# A nanobody against a Corynebacterium thioesterase

The nanobody covers a composite surface of this Corynebacterium thioesterase: an acidic helix, the loop that follows it, a nearby strand and a stretch close to the N-terminus.

Target sequence: MPFVDNEATGTRFHSTRVNLRWSDFDQFQHVNNAAYLEFSQDARIDFIRDVLTEMDISVPAFIVRWASVDYQKALSSSETQIVVESFMYEIGEKSFKMRQIIRNAQHKVVAVVDTVNVAVDILSGKTRPWTEADIEVINMFMIPVEEEDHSPAAEAKKDAEADTGL

Starting nanobody: EVQLVESGGGLVQPGGSLRLSCAASDYTSSIRRTGWYRQAPGKGREFVAAILSSGYTIYADSVKGRFTISRDNSKNTVYLQMNSLRAEDTAVYYCAALEIFGPARLYWGQGTQVTVSS

Nothing here is measured: the structures are predictions, and every statement about binding is inferred from them. Numbering runs sequentially along each chain and follows no antibody scheme. Each candidate is built on the best design so far, the template, and compared with it.

## CDR2 and CDR3 against the helix and strand

The first candidate, L52K, ranks far worse. In the template, CDR2's Leu52 rests against Asn139 and Met140 of the target helix, whereas the lysine version cannot be placed reliably. A charged amine is probably a poor neighbour for methionine, even on an acidic helix.

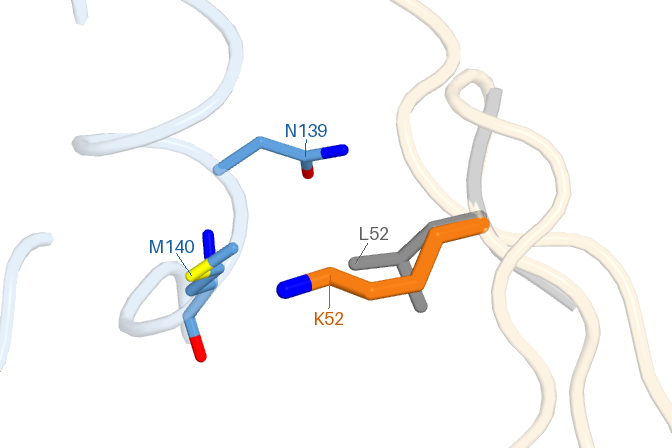
L52K near target Asn139 and Met140, overlaid on the template's pose, with the old side chain gray, the new one orange and the target blue. The close-ups each come from a single predicted structure, whose polar contacts are dashed; only those that persist from model to model count as bonds in the text.

L98K with A104Y, both in CDR3, is predicted to impair binding greatly. Leu98 normally touches the target's Pro144, and Ala104 makes backbone hydrogen bonds with its Tyr89 and Val145. The new complex is too uncertain to tell whether charge or bulk is responsible.

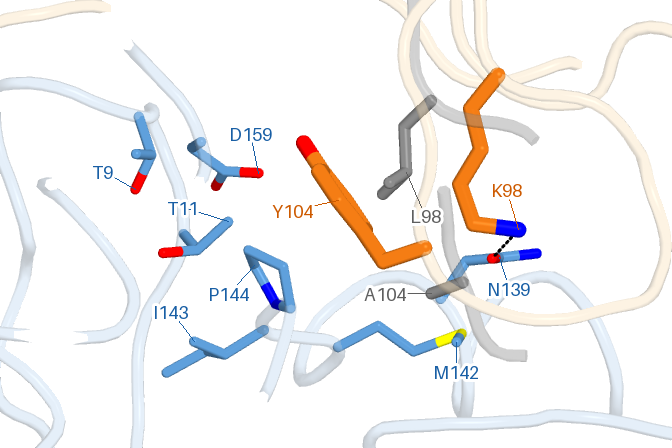
L98K and A104Y, with target residues including Met142, Ile143 and Pro144.

At the same positions, L98Y with A104V ranks worse. Both side chains are uncharged but larger than before, so crowding near the target's Pro144 and Tyr89 is plausible, though no dependable pose confirms it.

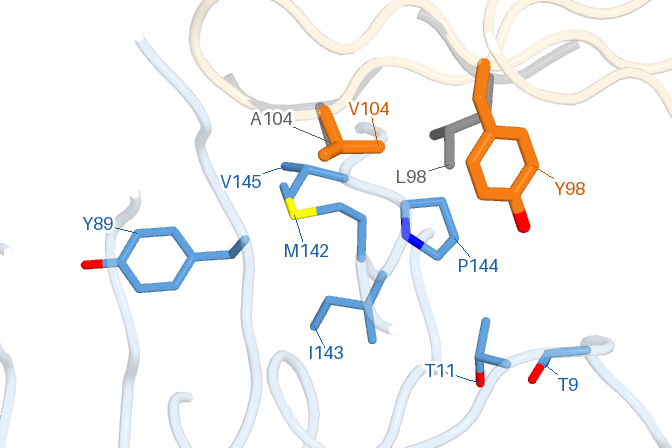
L98Y and A104V, with target residues including Tyr89, Pro144 and Val145.

Pairing S54T in CDR2 with P103S in CDR3 gives a far worse ranking. The template's Ser54 makes a backbone hydrogen bond to target Glu136, and its Pro103 lies against target Glu90. Losing proline may loosen the loop, but the docking is uncertain and neither substitution is isolated.

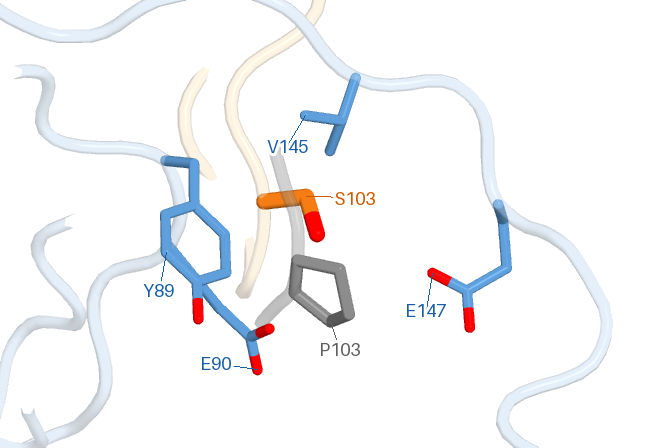
P103S beside target Tyr89, Glu90, Val145 and Glu147.

## The tip of CDR3 and its neighbours

With F101Y and G102V, predicted binding falls sharply. Phe101 ordinarily sits against the target's Ile91 and Ile135, while Gly102 pairs with the Ile91 backbone. No clear arrangement replaces these contacts. Valine may not manage the backbone shape that glycine allows.

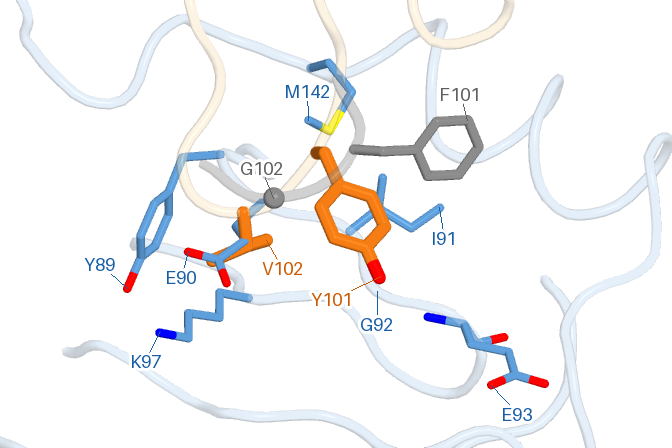
F101Y and G102V on the template's pose, near target residues including Glu90, Ile91 and Gly92.

R33W in CDR1, together with A104V, also ranks far worse and leaves the docking unresolved. The template's Arg33 hydrogen-bonds to the target backbone at Gly10, Asn139 and Met142. Tryptophan cannot reproduce that spread of donors, although the valine could equally explain the result.

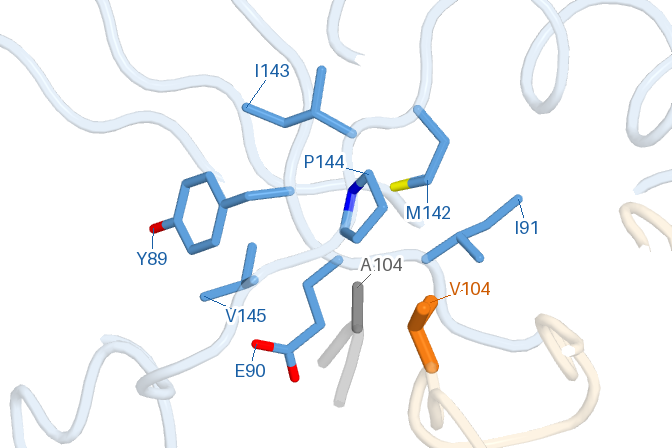
A104V among target residues including Tyr89, Met142 and Pro144.

F101Y alone ranks far worse, with no trustworthy complex. Only a hydroxyl is added, which suggests that the site between target Ile91 and Ile135 lacks either room or a partner for it.

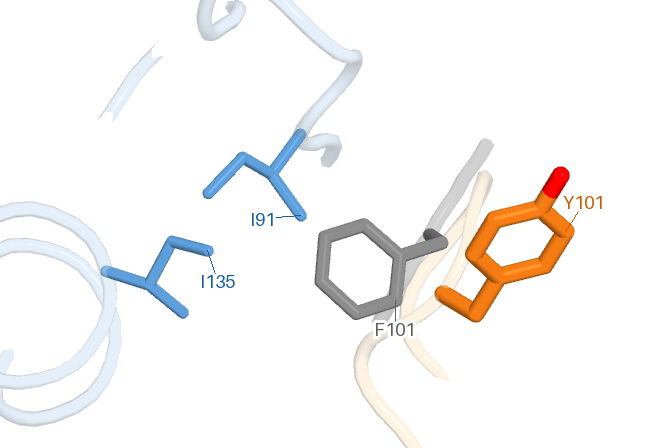
F101Y with target Ile91 and Ile135.

The combination of G102R and P103R is predicted to impair binding. Arginines might seem suited to the target's Glu90, but they replace the glycine that pairs with Ile91 and the proline that lies on Glu90. The placement becomes doubtful, and loop shape may matter more here than charge.

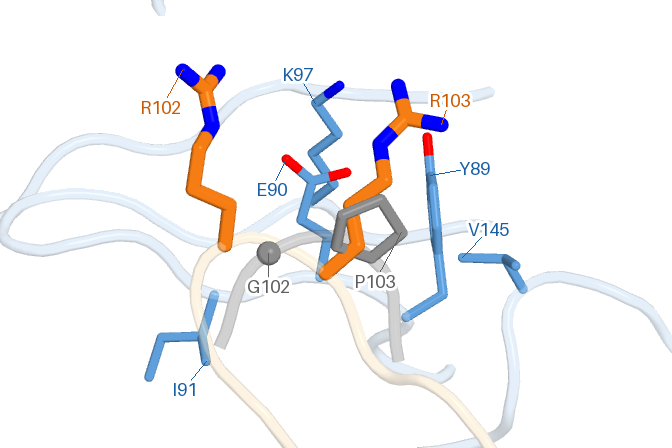
G102R and P103R on the template's pose, near target residues including Glu90, Ile91 and Lys97.

On its own, A104V ranks far worse and yields no reliable pose. Alanine's backbone bonds to target Tyr89 and Val145 probably demand a close approach that a branched side chain obstructs. This substitution could account for the earlier losses that include it.

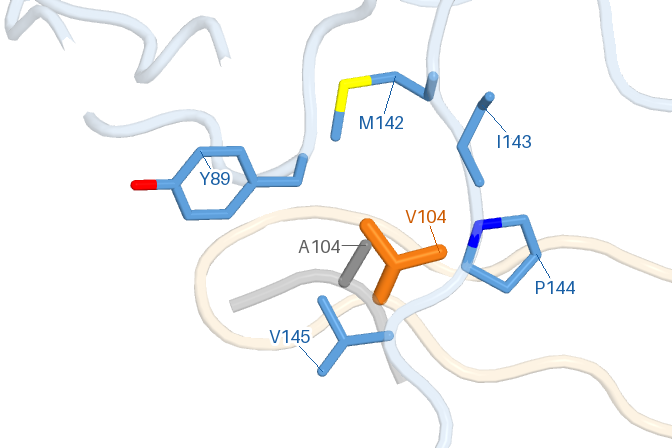
A104V beside target Tyr89 and Met142 through Val145.

S53G in CDR2 with P103L brings a large drop in predicted binding. Glycine removes the hydroxyl that bonds to target Glu136, and leucine replaces the rigid ring against target Glu90. With the complex unresolved, their effects cannot be separated.

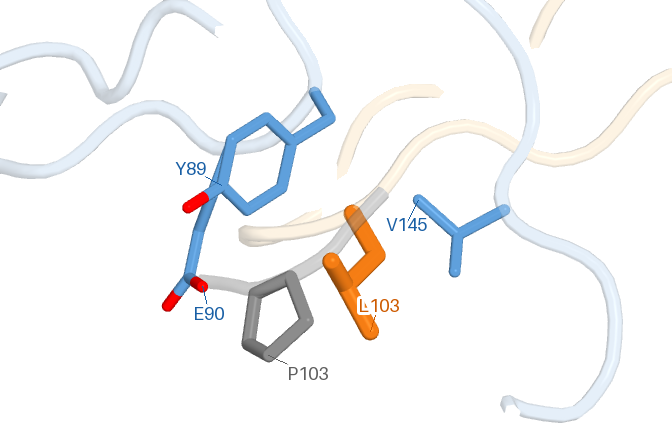
P103L near target Tyr89, Glu90 and Val145.

Combining S54N and G102Y ranks far worse. The original residues make backbone bonds to the target's Glu136 and Ile91 respectively, and the candidate has no settled docking. Losing the glycine is a reasonable suspect, though it is never tested alone.

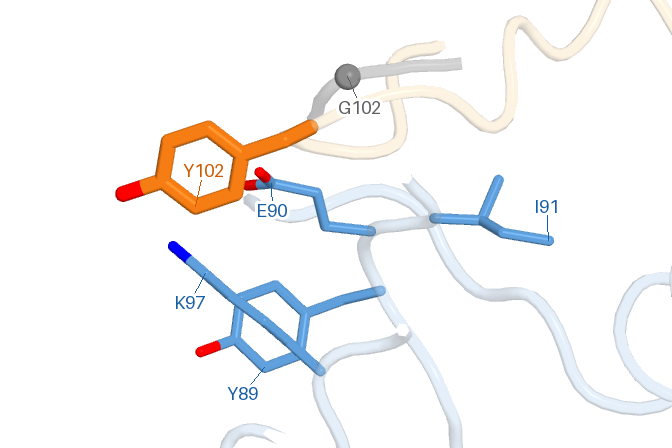
G102Y on the template's pose, with target Tyr89, Glu90, Ile91 and Lys97.

## The helix face and the CDR3 flank

S54R leaves the ranking essentially unchanged. The arginine keeps serine's backbone bond and contact with target Glu136, and reaches Ala133 as well. Meanwhile the nanobody's Arg32 loses its salt bridge to Glu136, and Arg33 its bond to target Gly10. Gains and losses appear to cancel, and the starting design remains the template.

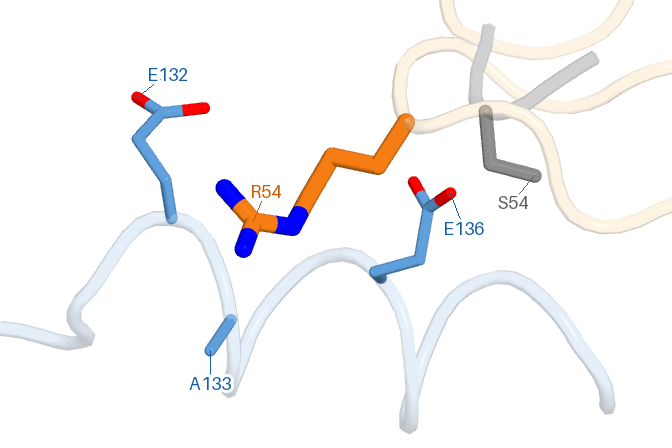
S54R beside target Glu132, Ala133 and Glu136.

E99N with L106Y, both in CDR3, ranks better and becomes the template. Position 99 has no persistent target contact before or after, while Tyr106 takes over leucine's contact with target Pro144. The nanobody's Tyr56 gains a hydrogen bond to target Asp5, though Arg32 and Ser54 lose bonds to Glu136. Aromatic rings sit well on proline, and shedding a negative charge may suit this acidic target, but either substitution could be responsible.

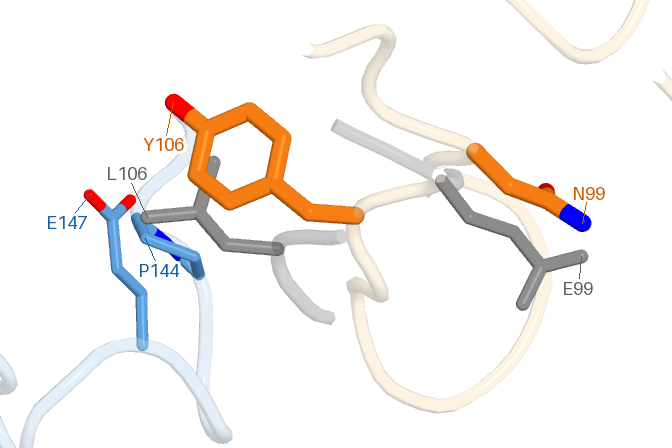
E99N and L106Y, with target Pro144 and Glu147.

F101Q is predicted to impair binding. Glutamine only grazes target Ile91, where phenylalanine engages both Ile91 and Ile135. The nanobody's Tyr56 also loses its hold on target Asp5 and Arg12, and restored bonds to Glu136 do not compensate. Like the tyrosine result, this points to a site that prefers a nonpolar group.

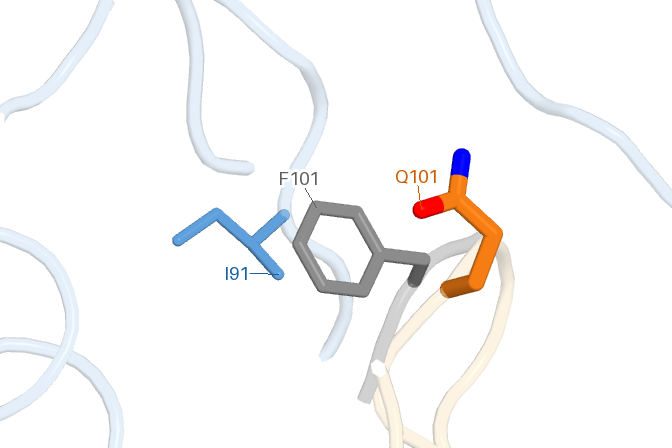
F101Q near target Ile91, with the old binder overlaid on the new pose.

S54R, now on the template carrying Asn99 and Tyr106, ranks better and is kept. Serine here touches only target Glu136, whereas arginine extends along Glu132, Ala133 and Glu136 and restores the backbone bond. Hydrogen bonds from the nanobody's Arg33 to target Met142 and from Tyr56 to Asp5 are lost. A long, positive side chain suits an acidic helix, but its value evidently depends on the rest of the binder.

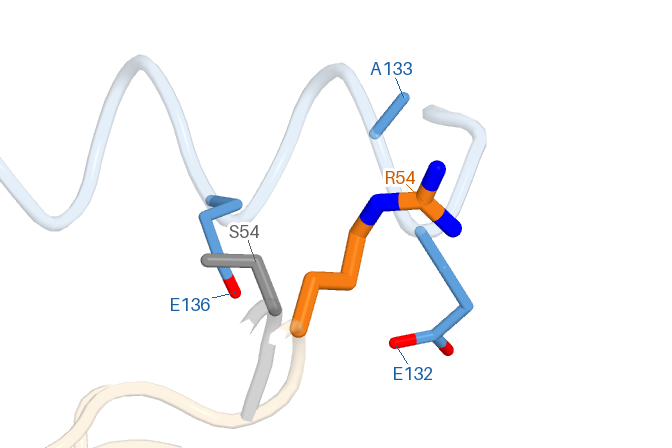
S54R with target Glu132, Ala133 and Glu136, the old binder overlaid on the new pose.

## Between the helix and the N-terminal stretch

Adding S29F in CDR1 and L52F in CDR2 is predicted to improve binding, and both enter the template. The nanobody shifts on the target. Phe52 bridges target Arg12 and Met140, where leucine touches Glu136, Asn139 and Met140. The nanobody's Ile31 settles against Glu136, while Arg32 gives up its salt bridge to Glu132. Position 29 makes no lasting contact in either form, so the ring at 52 is the likelier contributor, though that is not isolated.

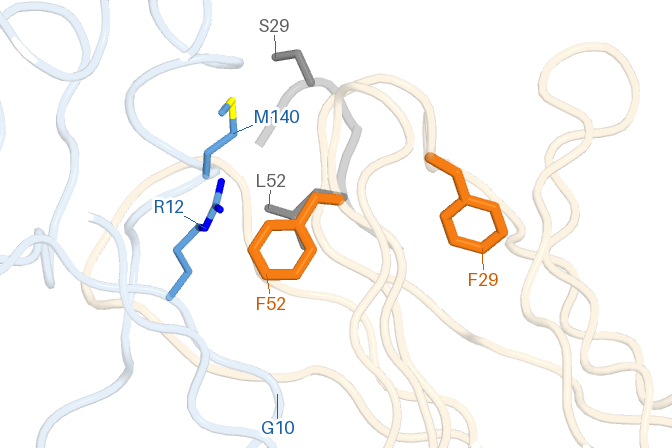
S29F and L52F, with target Gly10, Arg12 and Met140 and the old binder overlaid on the new pose.

L98E ranks far worse. Leu98 by now lies against target Met142, and with glutamate the complex cannot be placed with assurance. A carboxylate beside methionine would probably shed water without finding a partner.

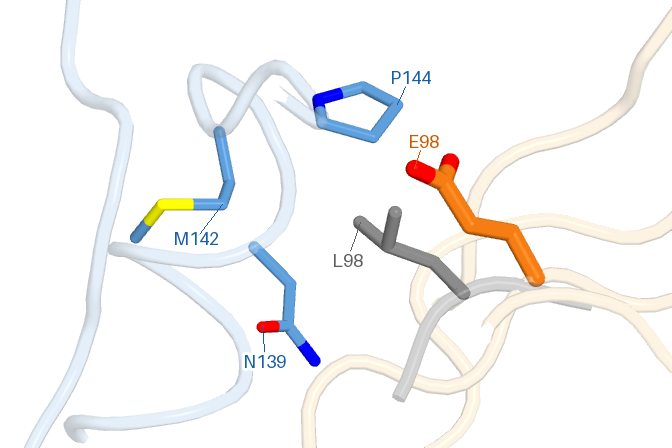
L98E near target Asn139, Met142 and Pro144.

I31V in CDR1 with Y56W in CDR2 ranks worse. Ile31 contacts target Glu132 and Glu136, while the shorter valine merely brushes Asn139. Tryptophan stays against target Asp5 and Arg12 and adds Phe141, but lacks the hydrogen bond that this template's tyrosine makes to Asp5. The nanobody's Phe52 also leaves Arg12, and Phe101 leaves Ile91, so the cost may be spread across the interface.

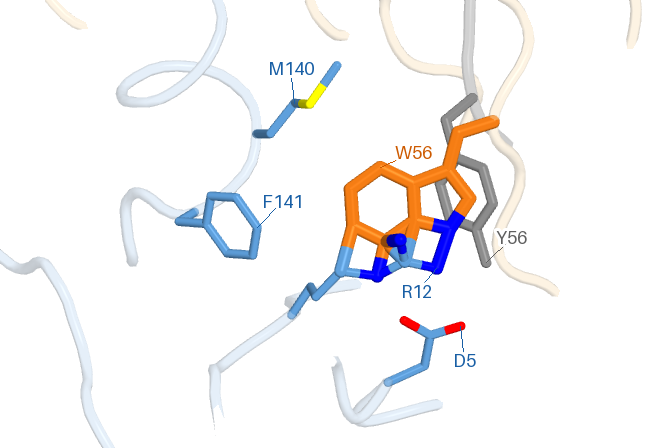
Y56W among target Asp5, Arg12, Met140 and Phe141.

## The assembled interface

The best design carries S29F, L52F, S54R, E99N and L106Y. It ranks far better than the start, and its interface is predicted with confidence.

Final nanobody: EVQLVESGGGLVQPGGSLRLSCAASDYTFSIRRTGWYRQAPGKGREFVAAIFSRGYTIYADSVKGRFTISRDNSKNTVYLQMNSLRAEDTAVYYCAALNIFGPARYYWGQGTQVTVSS

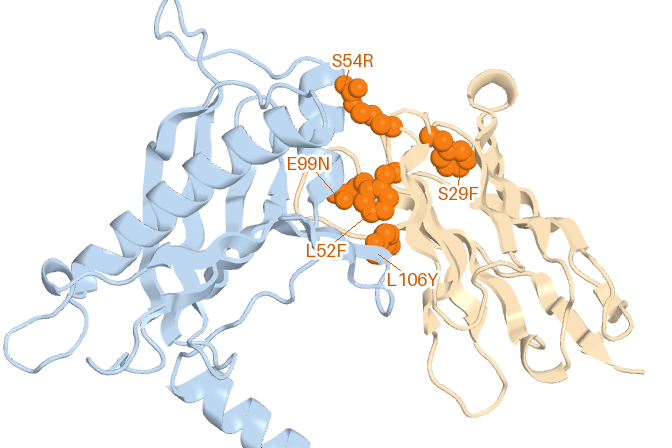
The final complex, with the target pale blue, the binder pale orange and the substituted side chains as orange spheres.

The predictions favor a CDR3 that pairs its backbone with the target's Tyr89 and Ile91, using Gly102, Pro103 and a small Ala104. Around it they favor nonpolar surfaces: Phe101 against target Ile91 and Ile135, and Leu98 against Met142. Tyr106 fits against target Pro144, although it is only tested alongside Asn99.

On the helix side, the favored design has Ile31 and Ser53 at target Glu136, and Phe52 between Arg12 and Met140. Its Arg54 finishes against target Ile57 and Met140, so reach may matter there as much as charge. Arg33, Tyr56 and framework Tyr37 supply hydrogen bonds to target Met142, Asp5 and Thr9 respectively, while framework Phe47 covers target Glu7 through Gly10.

The substitutions most clearly disfavored are lysine at binder position 52, glutamate at 98, polar groups at 101 and added bulk at 104. Replacing Gly102 or Pro103 also ranks worse every time, though always in company with another substitution.